The starting design is an antibody Fv directed at ribosome-binding factor A from an unclassified gammaproteobacterium. All structures and binding effects described here are predictions from computer-built interfaces, and none has been measured.

Target sequence: MAKEFSRSRRVADLIQRELAGLIQRDIQDHDLGMVTLSTIDVSPDLKNAKVFFTCIGNTATLEQVVVRLNAHIGQFRHELSKTLILRSVPKLKFVYDYSLDRANKLTSLIDSLHIDASDTEQNPDQQD

Starting design: VH: QVQLKQSGPGLVQPSQSLSITCTVSGFEIEMEDFHWVRQSPGKGLEWLGLIRDFGKKAYSPAFISRLSISEDNSKSQVFFKMNSLQADDTAIYFCARIDDEIPGRALVYWGQGTSVTVSS VL: DIVMTQSQKFMSTTVGDRVSITCKASQNVDNLLAWYQQKPGQSPKLLIYSASSRYTGVPDRFTGSGSGTDFTLTISNMQSEDLADYFCQQSYDDSLYTFGGGTKLEIK

Predicted structure:
């Protein structure tokens, strides 16, 4: 149990590094915009991985981005099998990360308020 | 096609436990979020909790002290257990599932509901 | 907790009418808002996800709109089979979903 949990974290980190590079190099669908991986959850038995992502600048709808990324799973697993030292590559599923998207919006709002901090006295904090 | 089938008792005595099993067909359960929701005339729809991401759980604060959600992926089953039932726990209990390809984490698939009456 | 308010519990309507059901969130929920239809003795059925996207098989007469805190479900050209309860639900807090109290459409 605990040993498998640690291995799950290590496998998630390996996949995240390699998969980010594959997405940047190998996806030729400009409508997806810039896809950024946030976290990867790997099952304790190492057979399944949930890949969380966000995107910016996409002209496709979010639904289309999710569907099109998941259509590349076979290609991604094939490429990962060449570069990672894993007994077997987990099944992948791409899922949009609404929590990261919300955090990014809040950070951008906070950054915009710092420019006017000397002018303003009671800008309330935005909640996530 | 994904289907959720619920089983469990319809009549429960006060202070006893409720157990409901949600059996999923047409899909493996470990990659999707499963939710439990109940419906009563006085309180409408109430979200109870979920199991997600290979065993991670969240429970409504109102129920956290007496609610347990678990799964058996080899049988494609999700389990709901609630202890110390009282009369105002009389409701229809639903399992429901998201679809990760549908943005917004909406509850896309619903079980048929388990009508639970708490009586002495 | 994010409180979802449907201010009208009942709405009277007739076949052919245009009906608008409102839902207000106690804080910003972006577009993470769903609408469900429920008929007596049945499970809720997803109509609208992401505030404005129709789920598969939902007729074009159902339209969702709004973002942030104010949301509307509009039924154009009301049909008799549309007489049901309608619920909004936020998924902005993915660890604590909440539902509106419901709006029942009735014949008048």
């Amino acid at each position: 149990m605990a040993k498998e949990f640690s291995r799950s974290r290590r496998v998630a980190d390996l996949i995240q590094r390699e998969l980010a590079g594959l997405i940047q190099r190998d996806i030729q669908d400009h409508d997806l915009g810039m896809v950024t991986l946030s976290t990867i959850d790997v099952s304790p038995d190492l057979k399944n991985a949930k890949v969380f992502f966000t995107c910016i600048g996409n002209t496709a709808t979010l639904e289309q981005v999710v569907v099109r990324l998941n259509a590349h799973i076979g290609q991604f697993r094939h490429e990962l099998s060449k570069t990672l030292i894993l007994r077997s590559v987990p099944k992948l599923k791409f899922v949009y990360d609404y929590s990261l998207d919300r955090a990014n919006k809040l950070t951008s709002l906070i950054d915009s308020l710092h420019i006017d901090a000397s002018d303003t006295e009671q800008n309330p904090d935005q909640q996530d | 096609q994904v289907q959720l089938k619920q089983s469990g008792p319809g009549l429960v005595q006060p202070s006893q436990s409720l157990s409901i099993t949600c059996t999923v067909s047409g899909f493996e359960i470990e990659m999707e979020d499963f939710h439990w929701v109940r419906q009563s005339p006085g309180k409408g729809l109430e979200w109870l909790g979920l199991i997600r991401d290979f065993g991670k759980k969240a429970y409504s604060p109102a129920f956290i002290s007496r609610l347990s959600i678990s799964e058996d992926n080899s049988k494609s089953q999700v389990f709901f257990k609630m202890n110390s039932l009282q009369a105002d726990d009389t409701a229809i209990y639903f399992c429901a599932r998201i679809d990760d390809e549908i943005p917004g984490r909406a509850l896309v698939y619903w079980g048929q509901g388990t009508s639970v009456t708490v009586s002495s | 907790d994010i409180v979802m308010t449907q201010s009208q519990k009942f709405m009277s309507t007739t076949v052919g009418d245009r009906v608008s059901i409102t839902c207000k969130a106690s804080q910003n929920v972006d577009n993470l808002l769903a609408w469900y239809q429920q008929k007596p003795g049945q499970s809720p059925k997803l109509l609208i996800y992401s505030a404005s996207s129709r789920y598969t098989g939902v007729p074009d007469r159902f339209t969702g709109s709004g973002s942030g805190t104010d949301f509307t479900l509009t039924i154009s050209n009301m049909q008799s089979e549309d007489l049901a309860d309608y619920f909004c639900q936020q998924s902005y807090d993915d660890s604590l979903y909440t539902f509106g109290g419901g709006t029942k459409l009735e014949i008048k």

Residues are numbered sequentially along each chain, without an antibody numbering scheme. The heavy chain lies across the target's strands, where its acidic E28, E32, D33, D53 and D100 form salt bridges with target K50, K91 and K93. Heavy M31 and F54 pack around target N48, and heavy K56 pairs with target D41. The tip of CDR-H3 and the light chain meet helical residues, including target E63, Y98, R102 and K105. Each variant is built on the baseline, the best design so far, and compared with it.

Light L32W, in CDR-L1, scores far below the baseline. The leucine packs against target Y98, and with tryptophan in its place the complex cannot be modelled with confidence. The large, rigid indole probably does not fit beside a ring that CDR-H3 also contacts, so leucine stays.

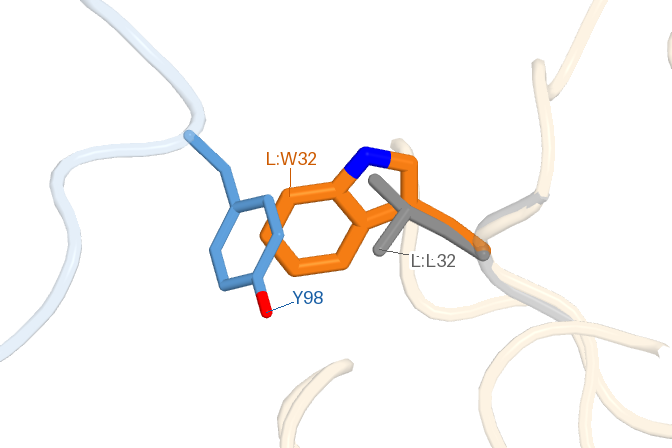
Light L32W is overlaid on the baseline pose beside target Y98, with the old side chain gray, the new one orange and target residues blue. Each close-up shows one of several predicted models, with close polar atoms joined by dashes; only those that persist from model to model count as bonds in the text.

Heavy F54L, in CDR-H2, is predicted to weaken binding sharply. The phenylalanine covers target D41, V42, S43, N48, A49 and K50, whereas the variant has no reliable placement. Leucine is also hydrophobic, which suggests that this patch needs the breadth and flatness of the ring. The swap is discarded.

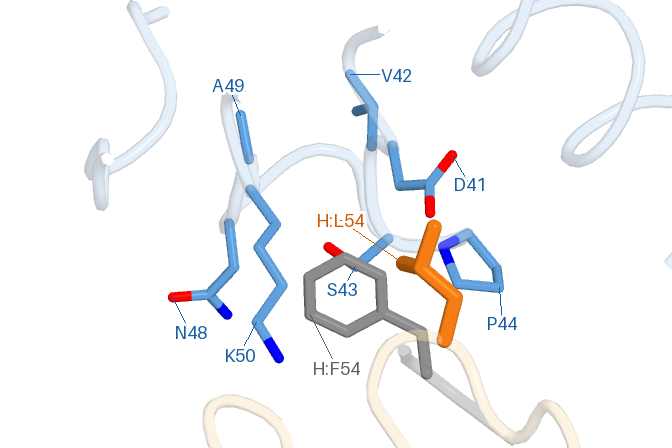
Heavy F54L is overlaid on the baseline pose among target D41, V42, S43, P44, N48, A49 and K50.

With heavy G104S and light Y92R together, predicted affinity is lower. In the baseline, heavy G104 makes a backbone hydrogen bond to target Y98, and light Y92 packs on target R102 and makes a backbone hydrogen bond to it. The variant's pose is uncertain. Serine may crowd the CDR-H3 tip, or the new arginine may repel target R102, but the effects cannot be separated and neither swap is kept.

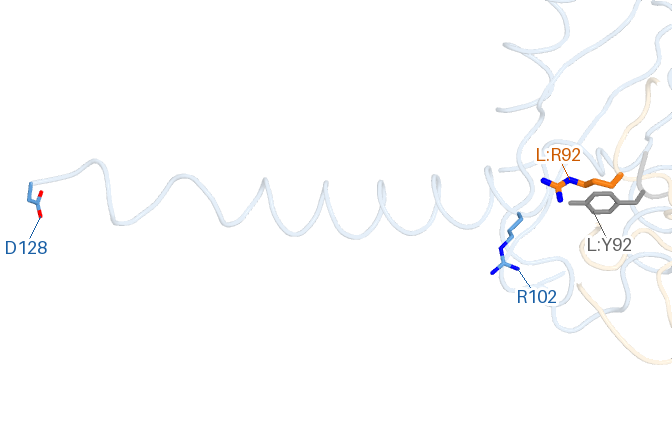
Light Y92R, one of this variant's swaps, is shown with target R102 and D128.

Light D94N, in CDR-L3, scores below the baseline. The aspartate only grazes target S99, and the asparagine only grazes target D128, so these contacts do not explain the drop. A negative charge may be useful near the basic target helix, and the aspartate is retained.

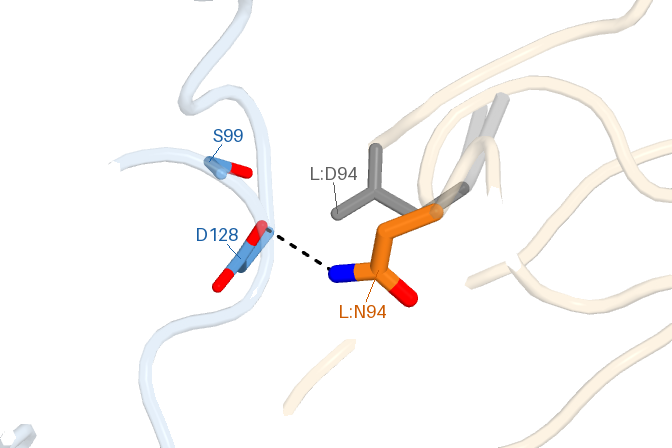
Light D94N is shown with target S99 and D128.

Heavy D53H, in CDR-H2, is predicted to strengthen binding. The aspartate forms a salt bridge with target K50 but also sits close to the like charge of target D41. Histidine gives up the bridge, hydrogen-bonds to D41 and packs against target D41, K50 and F52. A polar ring seems to suit this mixed patch because it removes the repulsion and adds surface contact, while other heavy-chain acids remain to pair with the lysine. This variant becomes the baseline.

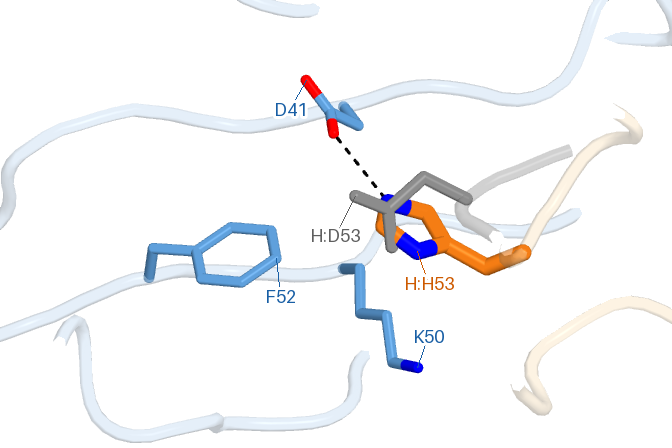
Heavy D53H is shown with target D41, K50 and F52.

Combining heavy E30N with heavy D33F, both in CDR-H1, makes predicted binding much weaker. Heavy E30 hydrogen-bonds to target N48 while lying near the like-charged target D45, and heavy D33 pairs with target K50. No dependable pose emerges after the swaps. The shortened side chain at 30 could lose its hydrogen bond, and the ring at 33 could crowd the interface, but neither can be blamed individually. Both are dropped.

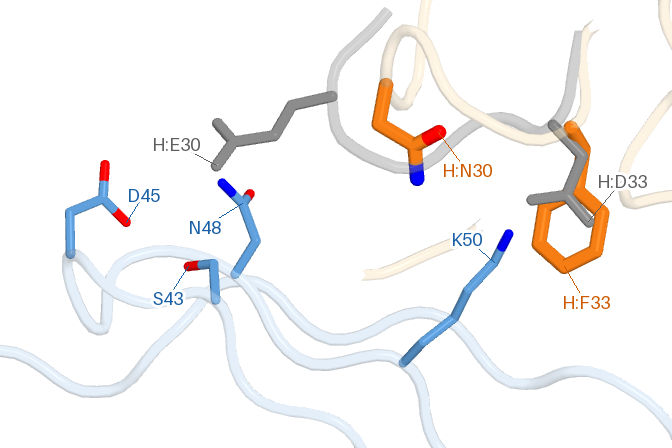
Heavy E30N and D33F are overlaid on the baseline pose near target S43, D45, N48 and K50.

Heavy P103I, at the tip of CDR-H3, scores above the baseline. Proline packs on target L62 and E63. Isoleucine keeps those contacts, extends to target Y96 and Y98, and adds a backbone hydrogen bond to E63. Elsewhere, heavy M31 gains packing on target K91, and light Y49 on target E63. The likely benefit is twofold: the branched side chain fills more of a hydrophobic site, and the backbone acquires the amide hydrogen that proline lacks. The swap is carried forward with heavy H53.

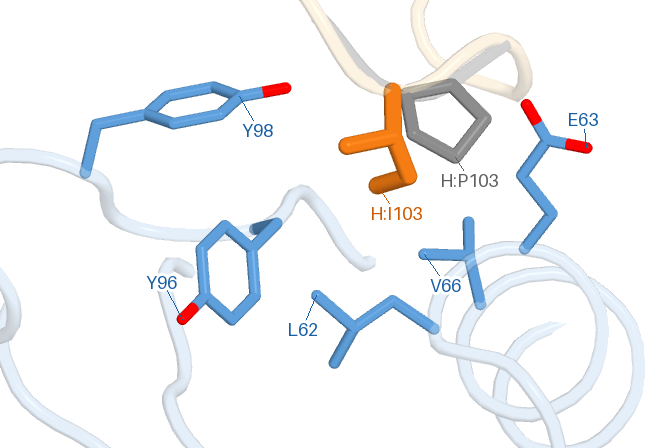
Heavy P103I is shown among target L62, E63, V66, Y96 and Y98.

For heavy I102N, one position earlier in the loop, predicted affinity is lower. The isoleucine makes only glancing contact with target E63 and Y98, while the asparagine packs on target V95. However, heavy I103 loses its backbone hydrogen bond to target E63, heavy D100 stops packing on target K93, and heavy H53 stops packing on target D41. The isoleucine may therefore matter by holding the loop in shape, and it stays.

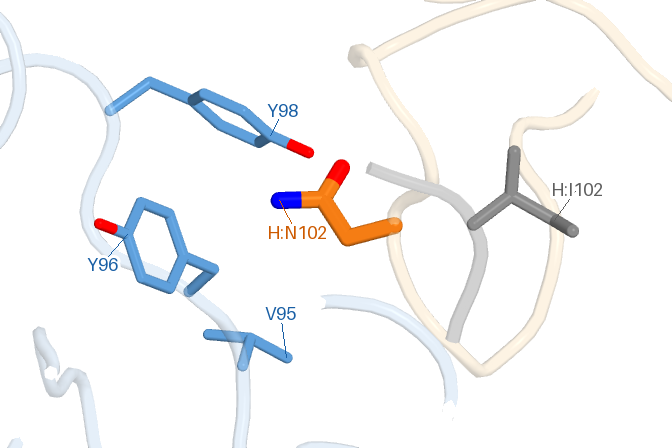
Heavy I102N is shown near target V95, Y96 and Y98, with the baseline binder overlaid on the variant's pose.

Heavy D33E with light D30G gives stronger predicted binding. Heavy D33 has a salt bridge to target K50, but the glutamate finds no lasting partner. Light D30 no longer holds its original bridge to target K105 in this baseline, and glycine makes no stable contact either. Meanwhile, heavy M31 gains packing on target K50, and heavy R97 is no longer close to the like-charged target K93. The gain may come from these indirect adjustments, though it cannot be assigned to either swap. Both enter the baseline, showing that the bridge from heavy 33 is dispensable here.

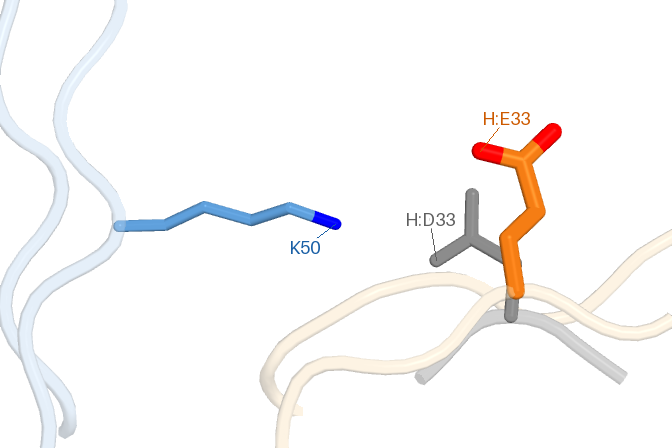
Heavy D33E, one of this variant's swaps, is shown with target K50.

Light N28Y, in CDR-L1, leaves predicted binding about the same. Asparagine brushes target K105, and tyrosine packs against it. Covering a flexible lysine at the rim of the interface apparently adds little, so the baseline stands.

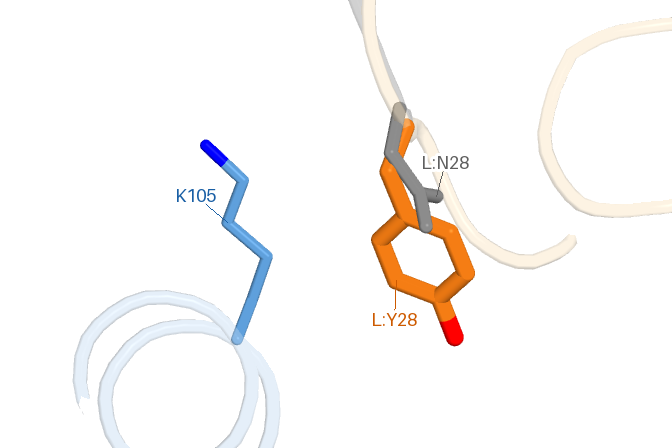
Light N28Y is shown beside target K105.

Heavy E32F together with heavy G104L scores far below the baseline. The salt bridge from heavy E32 to target K93 gives way to a faint contact, and the backbone hydrogen bond from heavy 104 to target Y98 disappears. The binder shifts: heavy I102 now packs on target E63, but heavy I103 loses its hydrogen bond to E63 and its packing on target Y98, and heavy M31 leaves target K91. Either the missing charge or the added bulk at the loop tip could be responsible. Both variants that replace heavy G104 fare poorly, although each carries another swap. This pair is set aside.

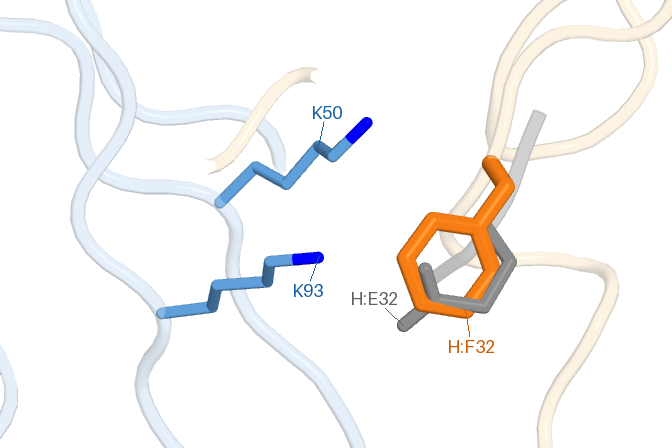
Heavy E32F, one of this variant's swaps, is shown with target K50 and K93.

With heavy D100E and light G30D, predicted affinity is essentially unchanged. The glutamate in CDR-H3 reproduces the aspartate's salt bridges to target K50 and K93 and its packing on target K93 and V95. The restored light D30 merely skims target R102, and heavy R97 is again near target K93. The flexible lysines seem able to accommodate an acid of either length. Neither swap is adopted.

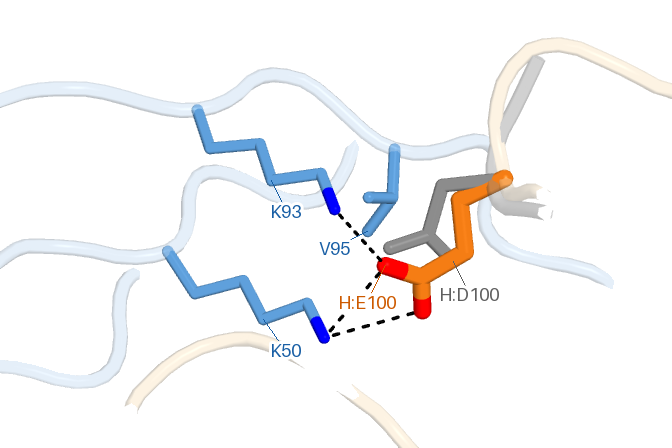
Heavy D100E, one of this variant's swaps, is shown with target K50, K93 and V95.

Light S95K, in CDR-L3, scores level with the baseline. Neither serine nor lysine makes a persistent contact with the target, so the added charge probably has little to act on. Serine remains.

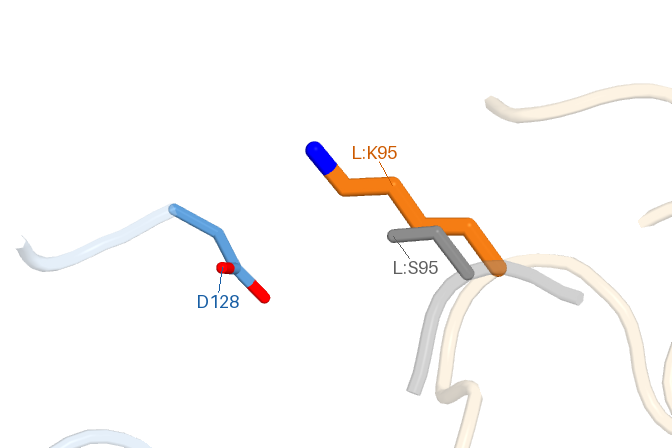
Light S95K is shown with target D128.

Heavy M31F with light G30K has little effect on predicted binding. Heavy M31 packs on target N48, K50, K91 and K93 and makes a backbone hydrogen bond to K50. Phenylalanine preserves all of this and also reaches target A49 and L92, while light 30 stays out of steady contact. The site has room for a ring, but the pair brings no net gain and is not kept.

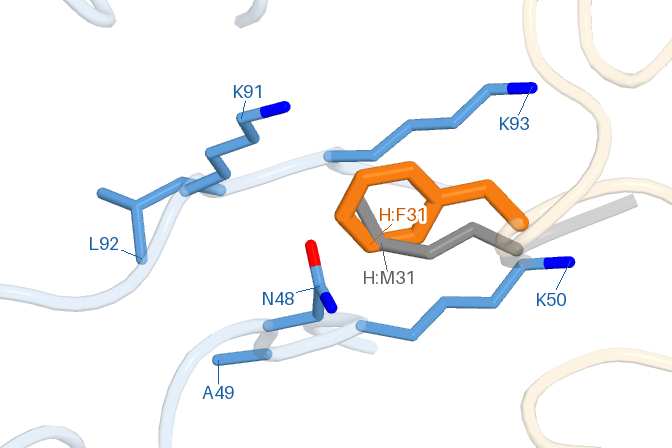
Heavy M31F, from the variant with light G30K, is shown among target N48, A49, K50, K91, L92 and K93.

Heavy M31F with light Y92F scores on a par with the baseline. Heavy F31 makes the same wider set of contacts. Light Y92 packs on target R102, and phenylalanine keeps that packing, adds a backbone hydrogen bond to R102 and reaches target K105. Heavy F54 also gains packing on target K50. The tyrosine hydroxyl appears unnecessary, and again more contact does not bring a better prediction. The baseline is unchanged.

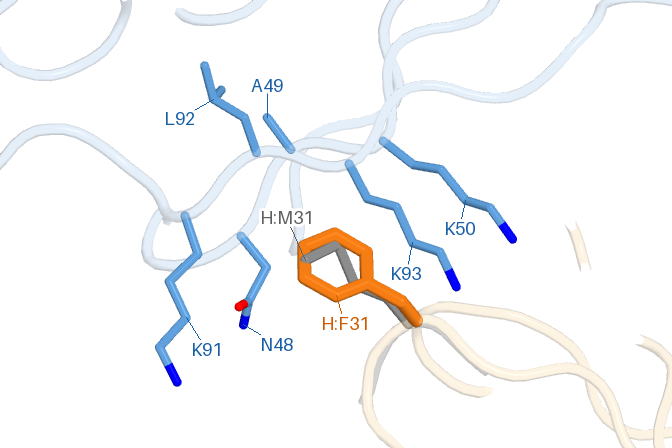
Heavy M31F, from the variant with light Y92F, is shown among target N48, A49, K50, K91, L92 and K93.

The best design overall carries heavy D33E, D53H and P103I with light D30G. Its interface is modelled with confidence, and its predicted binding is much stronger than that of the starting design.

Final design: VH: QVQLKQSGPGLVQPSQSLSITCTVSGFEIEMEEFHWVRQSPGKGLEWLGLIRHFGKKAYSPAFISRLSISEDNSKSQVFFKMNSLQADDTAIYFCARIDDEIIGRALVYWGQGTSVTVSS VL: DIVMTQSQKFMSTTVGDRVSITCKASQNVGNLLAWYQQKPGQSPKLLIYSASSRYTGVPDRFTGSGSGTDFTLTISNMQSEDLADYFCQQSYDDSLYTFGGGTKLEIK

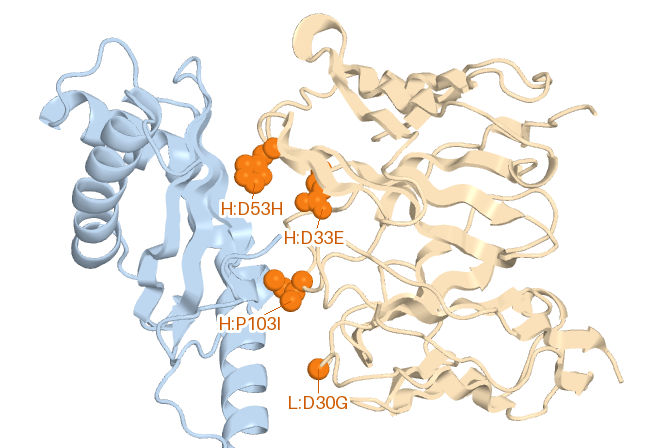
The final complex is shown with the target pale blue, the binder pale orange and the side chains that differ from the start as orange spheres.

On the target's strands, the predictions favor a broad aromatic ring at heavy 54 and a polar ring at heavy 53, beside target D41. The best design also keeps heavy K56 paired with D41, and acids at heavy 28, 32 and 100 facing target K91, K93 and K50. Aspartate and glutamate both appear to serve at heavy 100, as do methionine and phenylalanine at heavy 31.

On the helical side, they favor isoleucine at heavy 102 and 103, with 103 packing among target L62, Y96 and Y98 and its backbone bonding to target E63. Against target Y98, compact leucine is preferred to tryptophan at light 32, and glycine is the cautious choice at heavy 104. Target R102 is met by an aromatic residue at light 92 and by light D94, which forms a salt bridge with it in the final model.

The predictions argue against placing an acid beside target D41, shrinking heavy F54, adding bulk at light 32, or replacing heavy I102 or light D94 with asparagine. Extra contact or charge at the rim, as at light 28 and 95, offers no predicted benefit.